Designing a minibinder against a bacterial type-4 uracil-DNA glycosylase

The target is a bacterial type-4 uracil-DNA glycosylase, with the sequence: MAEARPEVAAAVAGLAADLREWLAWADDTGALEVPAFDAPPTAAPARVAHSRPQTAPGQAAGGFARSGPSPAVAGAPRPAQPGRARLAQAPARAPGAPDESLEQVRAELGECDRCPLHAGRRNIVFGVGSPVAELMLIGEGPGQHEDMTGEPFVGRSGQLLTRMLGAIGFERSAVYIANVVKCRPPGNRDPEPNEVARCSPFLHRQIQAIRPRVIMTLGRFAAQNIVGRDGTLGELRRQLHAYQQIPVVVSYHPSYLLRTPAAKRQAWEDLLKVRELLRGV

The starting minibinder is: MLEAIEIFRNYMKGKIKYLKRNMKDPEARRQFEEIERLVSALEELMRSGKLTEDTVMDFKGKAAFT

Co-folded model of the target and the binder:
């Protein structure tokens, strides 16, 4: 019988009433049912994230696509986000050159063969999104769909990530999404330490080029790499961390949420923390 | 808490509207039906006097990420 506080209960009652009304069968056009059409939907590729042409996913269905953002024009007006107080000590990799762009990082990466993962990949999954994003999301590495397309987070877990971002008001194209490793490990195994050592310097240069205001790590592997500490995901999630004075929110990987729906509550809490960090300070 | 409810409300309005317009897609239909089931469960918690802030957070997480 630990009931919600009265003001919360009242807000929830209004919410439930609204949800019930919106679930009602009638739609905005007055129709009570959806007509059955056999016509193909409007070509979805034109609506990948937003109408800006440079947001195209850059599939490598012939090896030609590149995943990077459009030309360097997008990087200039973003103010620096040094972050706030030292919440946790960021690991110091030597940063890339001052004012290095994502295009420069991608060019140096090239058709990378620096670690064994290159042999089994179909496409390098560099990262995608706004080069001036305020929010950067970092996962572990590509899965099967990501390897086939060259874009991070496009499978079932990626679709869930898109819904998670929507829940706090972000279009996928407004953020930047990357992984610690950029090539799919065979059988989706965890990356080996030498593979991470060869690949993660490019991730750190991407962070420097974007200078996000907040980083969200997705899963234990990404969290430990970015935070630079050992710990269970639960332990790391309970703290706010920093990477070079950028706040880091640690959360579950969406693939875990697909298997463990009960953890979606905690993911919601983490997303609200991200939004709070971006909103005010 | 109240601001978080408003963020969730705005998100769910758009999500439900999208799902209703896309009921031909089996995945959209699945999501719509799950949301309706979750709302029914929330309404029961309210009627039975068992609504807690914890159950509200559980509902929001499950509904938003269906």

All structures and outcomes here come from computation, and none has been measured in the lab.

Trial 1. With tryptophan in place of the binder's Phe8, the predicted hold on the target loosens sharply. Phe8, in the first helix, rests against the target's Leu15 and Trp268. The variant cannot be placed reliably, so its contacts are unknown, but the larger ring may not fit that space. The starting design remains the running best.

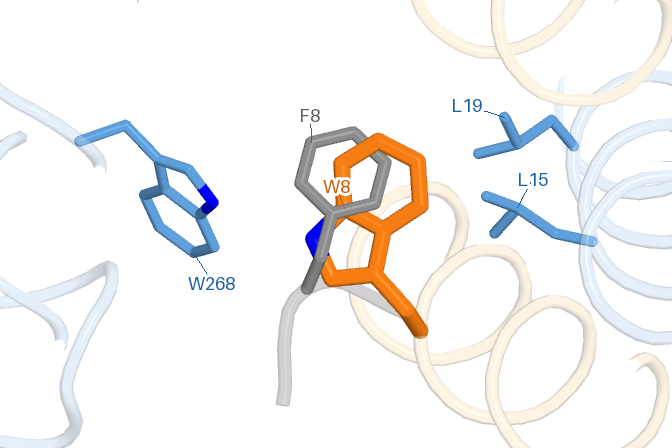
Tryptophan in place of Phe8, overlaid on the earlier pose near the target's Leu15, Leu19 and Trp268, with the old side chain gray, the new one orange and target residues blue. Each close-up shows one of several predicted models, with close polar atoms joined by dashes; some don't hold up in repeat predictions, and the text doesn't count them.

Trial 2. Incorporating phenylalanine in place of Leu42, in the binder's second helix, is expected to reduce affinity. The leucine touches the target's Val12, whereas the ring reaches Leu15, Ala16 and Leu19. The binder shifts, parting its Phe8 from the target's Trp268 and its Glu3 from the target's Arg279. The extra bulk seems to come at the expense of the fit elsewhere, and Leu42 stays.

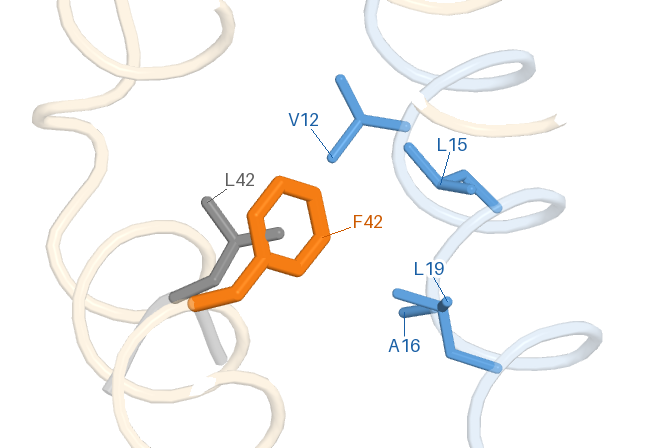
Phenylalanine in place of Leu42, with the old binder overlaid on the new pose, beside the target's Val12, Leu15, Ala16 and Leu19.

Trial 3. Binding by the variant with isoleucine in place of Val56 and alanine in place of Gly61 is predicted to surpass that of the running best. Both sit in the binder's third helix. Isoleucine keeps valine's contact with the target's Val12, while alanine settles against the target's Lys264 and Trp268, which glycine only grazes. Slightly fuller packing and alanine's preference for helices could both help, though the edits' shares cannot be separated. Both carry forward.

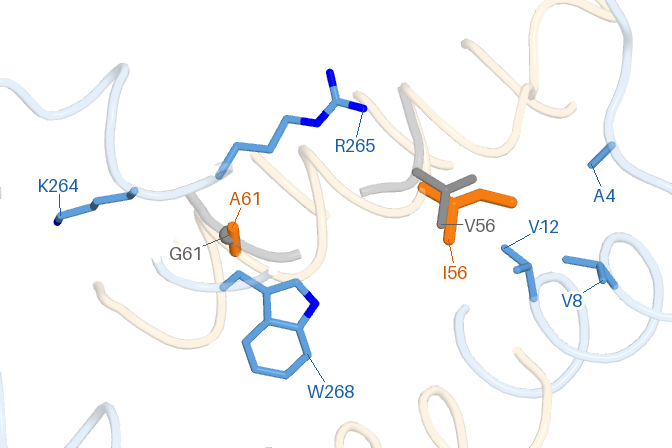
Isoleucine in place of Val56 and alanine in place of Gly61, with the target's Val12, Lys264, Arg265 and Trp268.

Trial 4. With glutamate in place of Lys20 and glutamine in place of Leu42, the binder's modelled hold loosens greatly. Lys20, in the first helix, hydrogen-bonds to the backbone of the target's Trp25, and Leu42 covers the target's Val12. No dependable pose emerges. Glutamate cannot donate that hydrogen bond and glutamine is a polar partner for valine, so either could be responsible. Neither is kept.

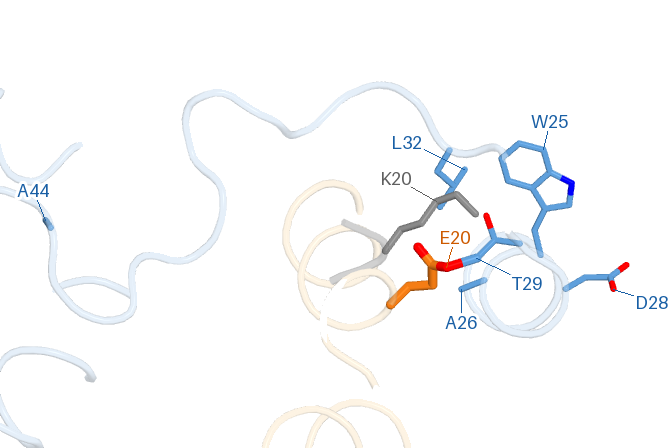
Glutamate in place of Lys20, with the target's Trp25, Ala26 and Asp28.

Trial 5. Incorporating tyrosine in place of both Lys20 and Ala61 is predicted to reduce affinity. The binder's Tyr20 trades the hydrogen bond to the target's Trp25 for one to its Ala31, and Tyr61 adds one to the backbone of the target's Pro261. But the pose moves, breaking the salt bridge from the binder's Asp54 to the target's Arg265. The rings may be too large for the earlier arrangement, and both are dropped.

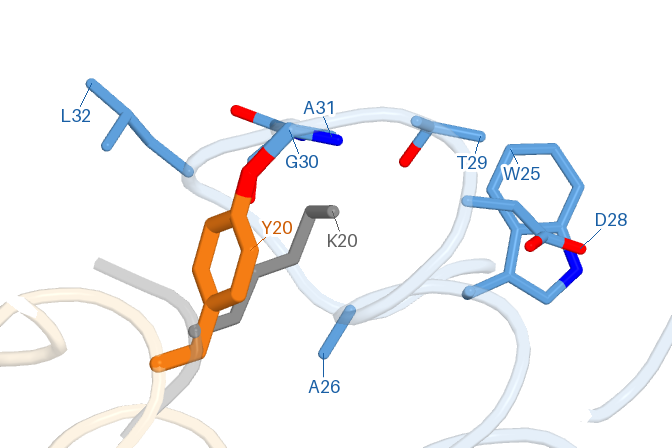
Tyrosine in place of Lys20, with the target's Trp25, Ala26, Ala31 and Leu32.

Trial 6. Computed binding by the variant with methionine in place of Lys60 far surpasses that of the running best. Both side chains reach from the binder's third helix to the target's Trp268. Methionine is long and flexible like lysine but uncharged, which probably suits an aromatic partner flanked by the target's positive Lys264 and Arg265. A few peripheral contacts lapse, and Met60 carries forward.

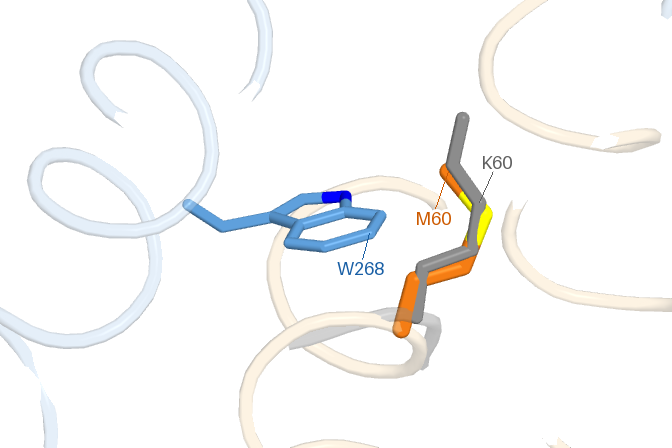
Methionine in place of Lys60, beside the target's Trp268.

Trial 7. With leucine in place of Ile7 and arginine in place of Lys20, the predicted hold is essentially unchanged. Leucine, in the binder's first helix, keeps the contact with the target's Arg275 and adds its Ile168. Arginine still lies against the target's Trp25 but lacks lysine's hydrogen bonds to the backbone there and at Leu23. The effects may be small or may cancel, and the running best stands.

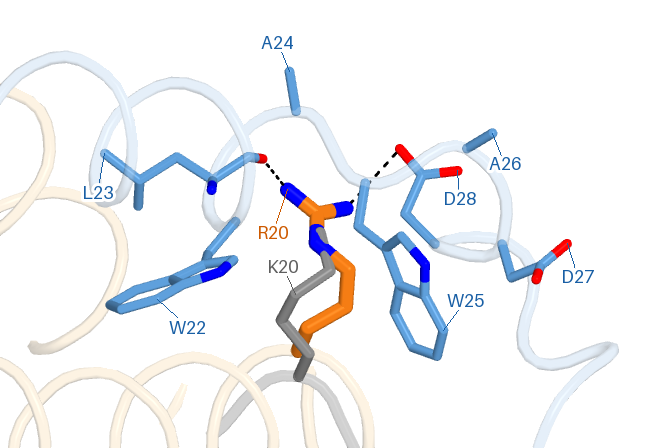
Arginine in place of Lys20, with the target's stretch from Trp22 to Asp28.

Trial 8. Incorporating tyrosine in place of Phe32 and methionine in place of Ala61 is expected to reduce affinity. Tyr32, in the binder's second helix, still touches the target's Leu23 and adds a hydrogen bond to its backbone. Met61 extends to the target's Arg265, while the binder's nearby Met57 and Phe65 lose the target's Glu269 and Ala267, respectively. Crowding at position 61 would fit trial 5 too, but neither trial isolates it. Both edits are discarded.

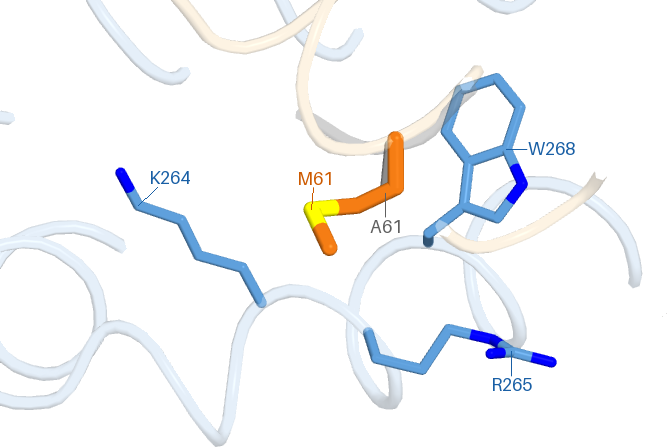
Methionine in place of Ala61, with the target's Lys264, Arg265 and Trp268.

Trial 9. Predicted binding by the variant with glutamine in place of Glu27 and tryptophan in place of Phe32 resembles that of the running best. The binder's position 27 has no lasting contact with the target either way, and tryptophan leans on the target's Leu23 much as phenylalanine does. There appears to be room for a bigger ring here, but no reward, and neither edit is adopted.

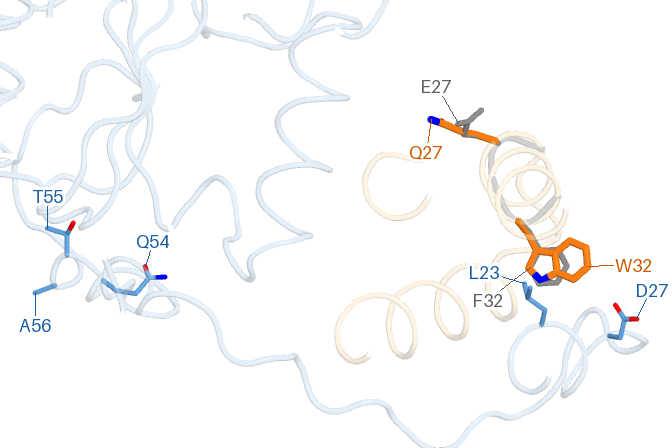
Glutamine in place of Glu27 and tryptophan in place of Phe32, with the target's Leu23 and Asp27.

Trial 10. With lysine in place of Leu51 and tyrosine in place of Phe59, the computed hold loosens markedly. Lys51, in the loop before the binder's third helix, keeps the backbone hydrogen bond to the target's Ala4 but leaves its Val12 for Ala9. Tyr59 only brushes the target's Leu19, where phenylalanine makes firm contact, and the binder's Met60 loses the target's Trp268. Both edits add polarity at greasy spots, a plausible cause, and both are dropped.

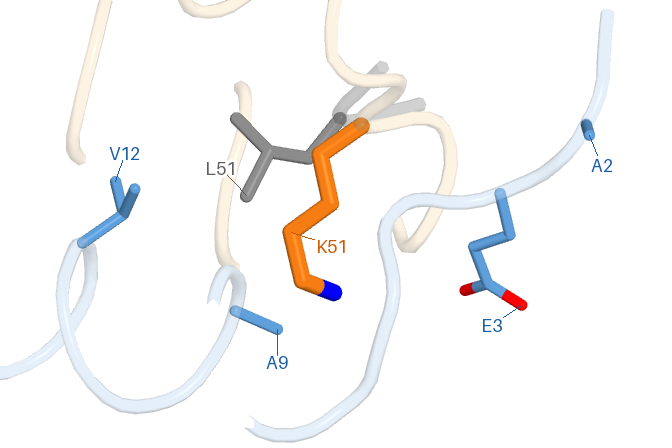
Lysine in place of Leu51, with the target's Ala2, Glu3, Ala9 and Val12.

Trial 11. Incorporating valine in place of Glu3 and asparagine in place of Phe65 is predicted to reduce affinity severely. Valine gives up the salt bridge to the target's Arg279. Phe65, ending the binder's third helix, nestles among the target's Leu160, Met164, Lys264, Ala267, Trp268 and Leu271, whereas asparagine finds no stable partner and the binder shifts. Emptying that largely hydrophobic pocket is the likelier cause, though it is not tested alone. The running best stays.

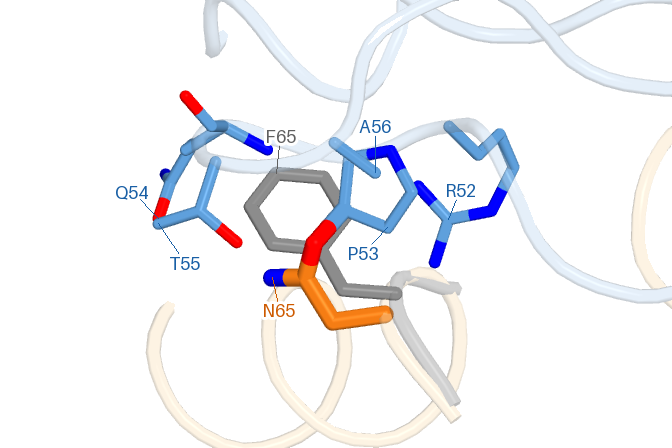
Asparagine in place of Phe65, with the old binder overlaid on the new pose, and the target's stretch from Arg52 to Ala56.

Trial 12. Binding by the variant with proline in place of Leu2 and glutamine in place of Lys62 is expected to surpass that of the running best. Proline, at the start of the binder's first helix, gives up leucine's contacts with the target's Glu7 and Val8. Where lysine only skims the target's Pro261, glutamine hydrogen-bonds to its backbone and lies against Lys264. Shedding a positive charge there may help, and proline often suits the start of a helix. The pair carries forward, sharing the credit.

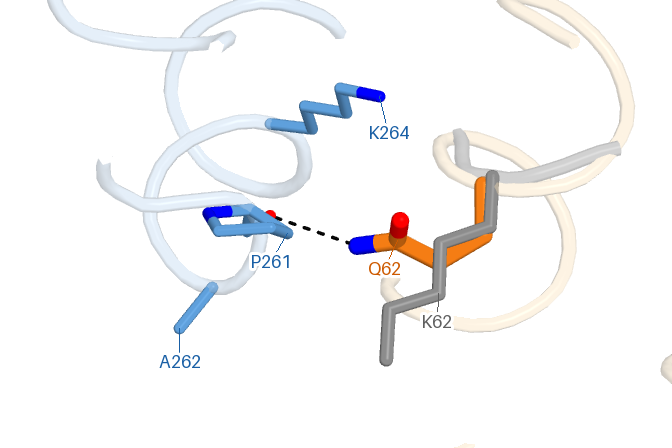
Glutamine in place of Lys62, with the target's Pro261, Ala262 and Lys264.

Trial 13. With glutamine in place of Glu3 and leucine in place of Phe8, the modelled hold loosens. The binder's Glu3 has no persistent contact by now, and glutamine merely grazes the target's Val281. Leucine hardly reaches the target's Leu15 and Trp268, and the hydrogen bond from the binder's Gln62 disappears. Together with trial 1, this suggests that position 8 fits phenylalanine better than something larger or smaller. Neither edit is kept.

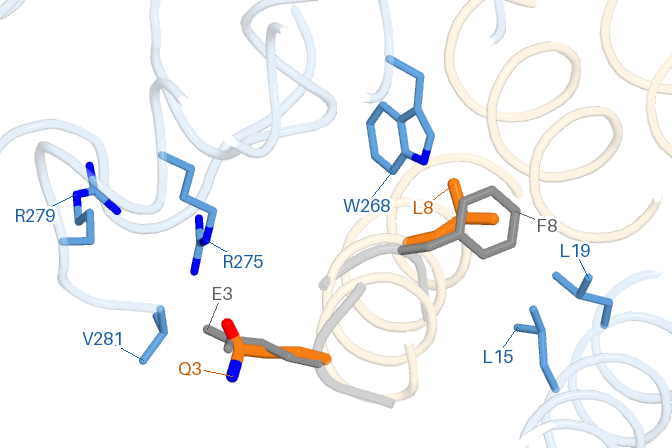
Glutamine in place of Glu3 and leucine in place of Phe8, with the target's Leu15, Trp268, Arg279 and Val281.

Trial 14. Incorporating histidine in place of Asn10 is not expected to alter affinity appreciably. Neither side chain, in the binder's first helix, engages the target consistently, which probably explains the indifference. Asn10 stays.

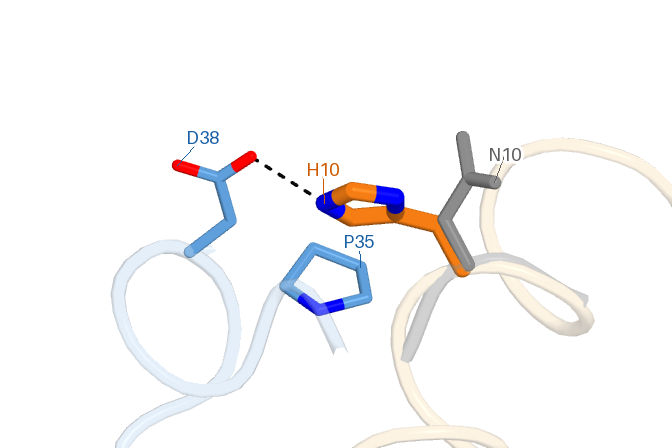
Histidine in place of Asn10, with the target's Pro35 and Asp38.

Trial 15. Predicted binding by the variant with tryptophan in place of Phe32 and tyrosine in place of Phe65 trails far behind that of the running best. Trp32 still touches the target's Leu23. Tyr65 keeps phenylalanine's pocket contacts and adds a hydrogen bond to the backbone of the target's Trp268, so these contacts do not explain the drop. Since Trp32 is tolerated in trial 9, suspicion falls on burying tyrosine's hydroxyl. Both edits are dropped.

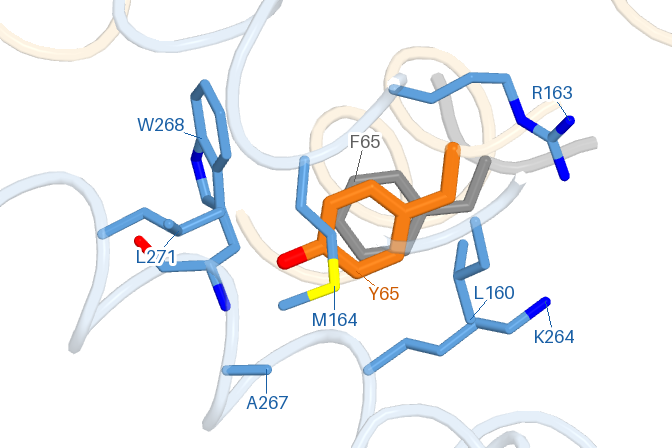
Tyrosine in place of Phe65, among the target's Leu160, Met164, Lys264, Ala267, Trp268 and Leu271.

The overall best is the design from trial 12, which carries Pro2, Ile56, Met60, Ala61 and Gln62. It has a confidently modelled interface and is predicted to bind far better than the start.

Its sequence is: MPEAIEIFRNYMKGKIKYLKRNMKDPEARRQFEEIERLVSALEELMRSGKLTEDTIMDFMAQAAFT

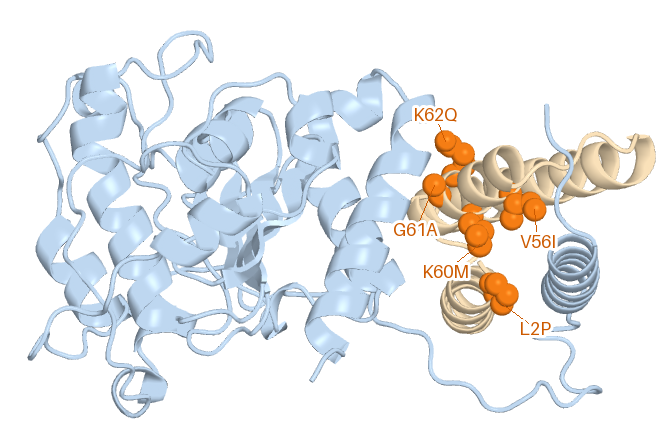
The whole final complex, with the target pale blue, the binder pale orange and the side chains that differ from the start as orange spheres.

The predictions favor a binder that covers two hydrophobic surfaces with closely fitted side chains. Around the target's Trp268, they favor phenylalanine at binder positions 8 and 65 and uncharged methionine at 60, the clearest gain from a single edit. Small alanine at 61 and neutral, hydrogen-bonding glutamine at 62 also belong to improved designs, though each arrives with another edit. Along the target's helix from Val12 to Leu23, they favor aliphatic side chains at binder positions 42, 51 and 56, with phenylalanine at 59.

Polar contacts complete the modelled interface: the binder's Arg9 pairs with the target's Asp18, its Glu36 and Glu43 with Arg20, and its Asp54 with Arg265, though none of these is edited. The binder's Lys20 bonds to the target's backbone, and its positions 10, 27 and 32 appear to have some latitude.

The predictions disfavor larger rings at binder positions 8 and 42. With less certainty, since the edits come in pairs, they also disfavor leucine at 8, glutamate or tyrosine at 20, bulk at 61, and polar groups at 42, 51, 59 and 65, even when these add a hydrogen bond.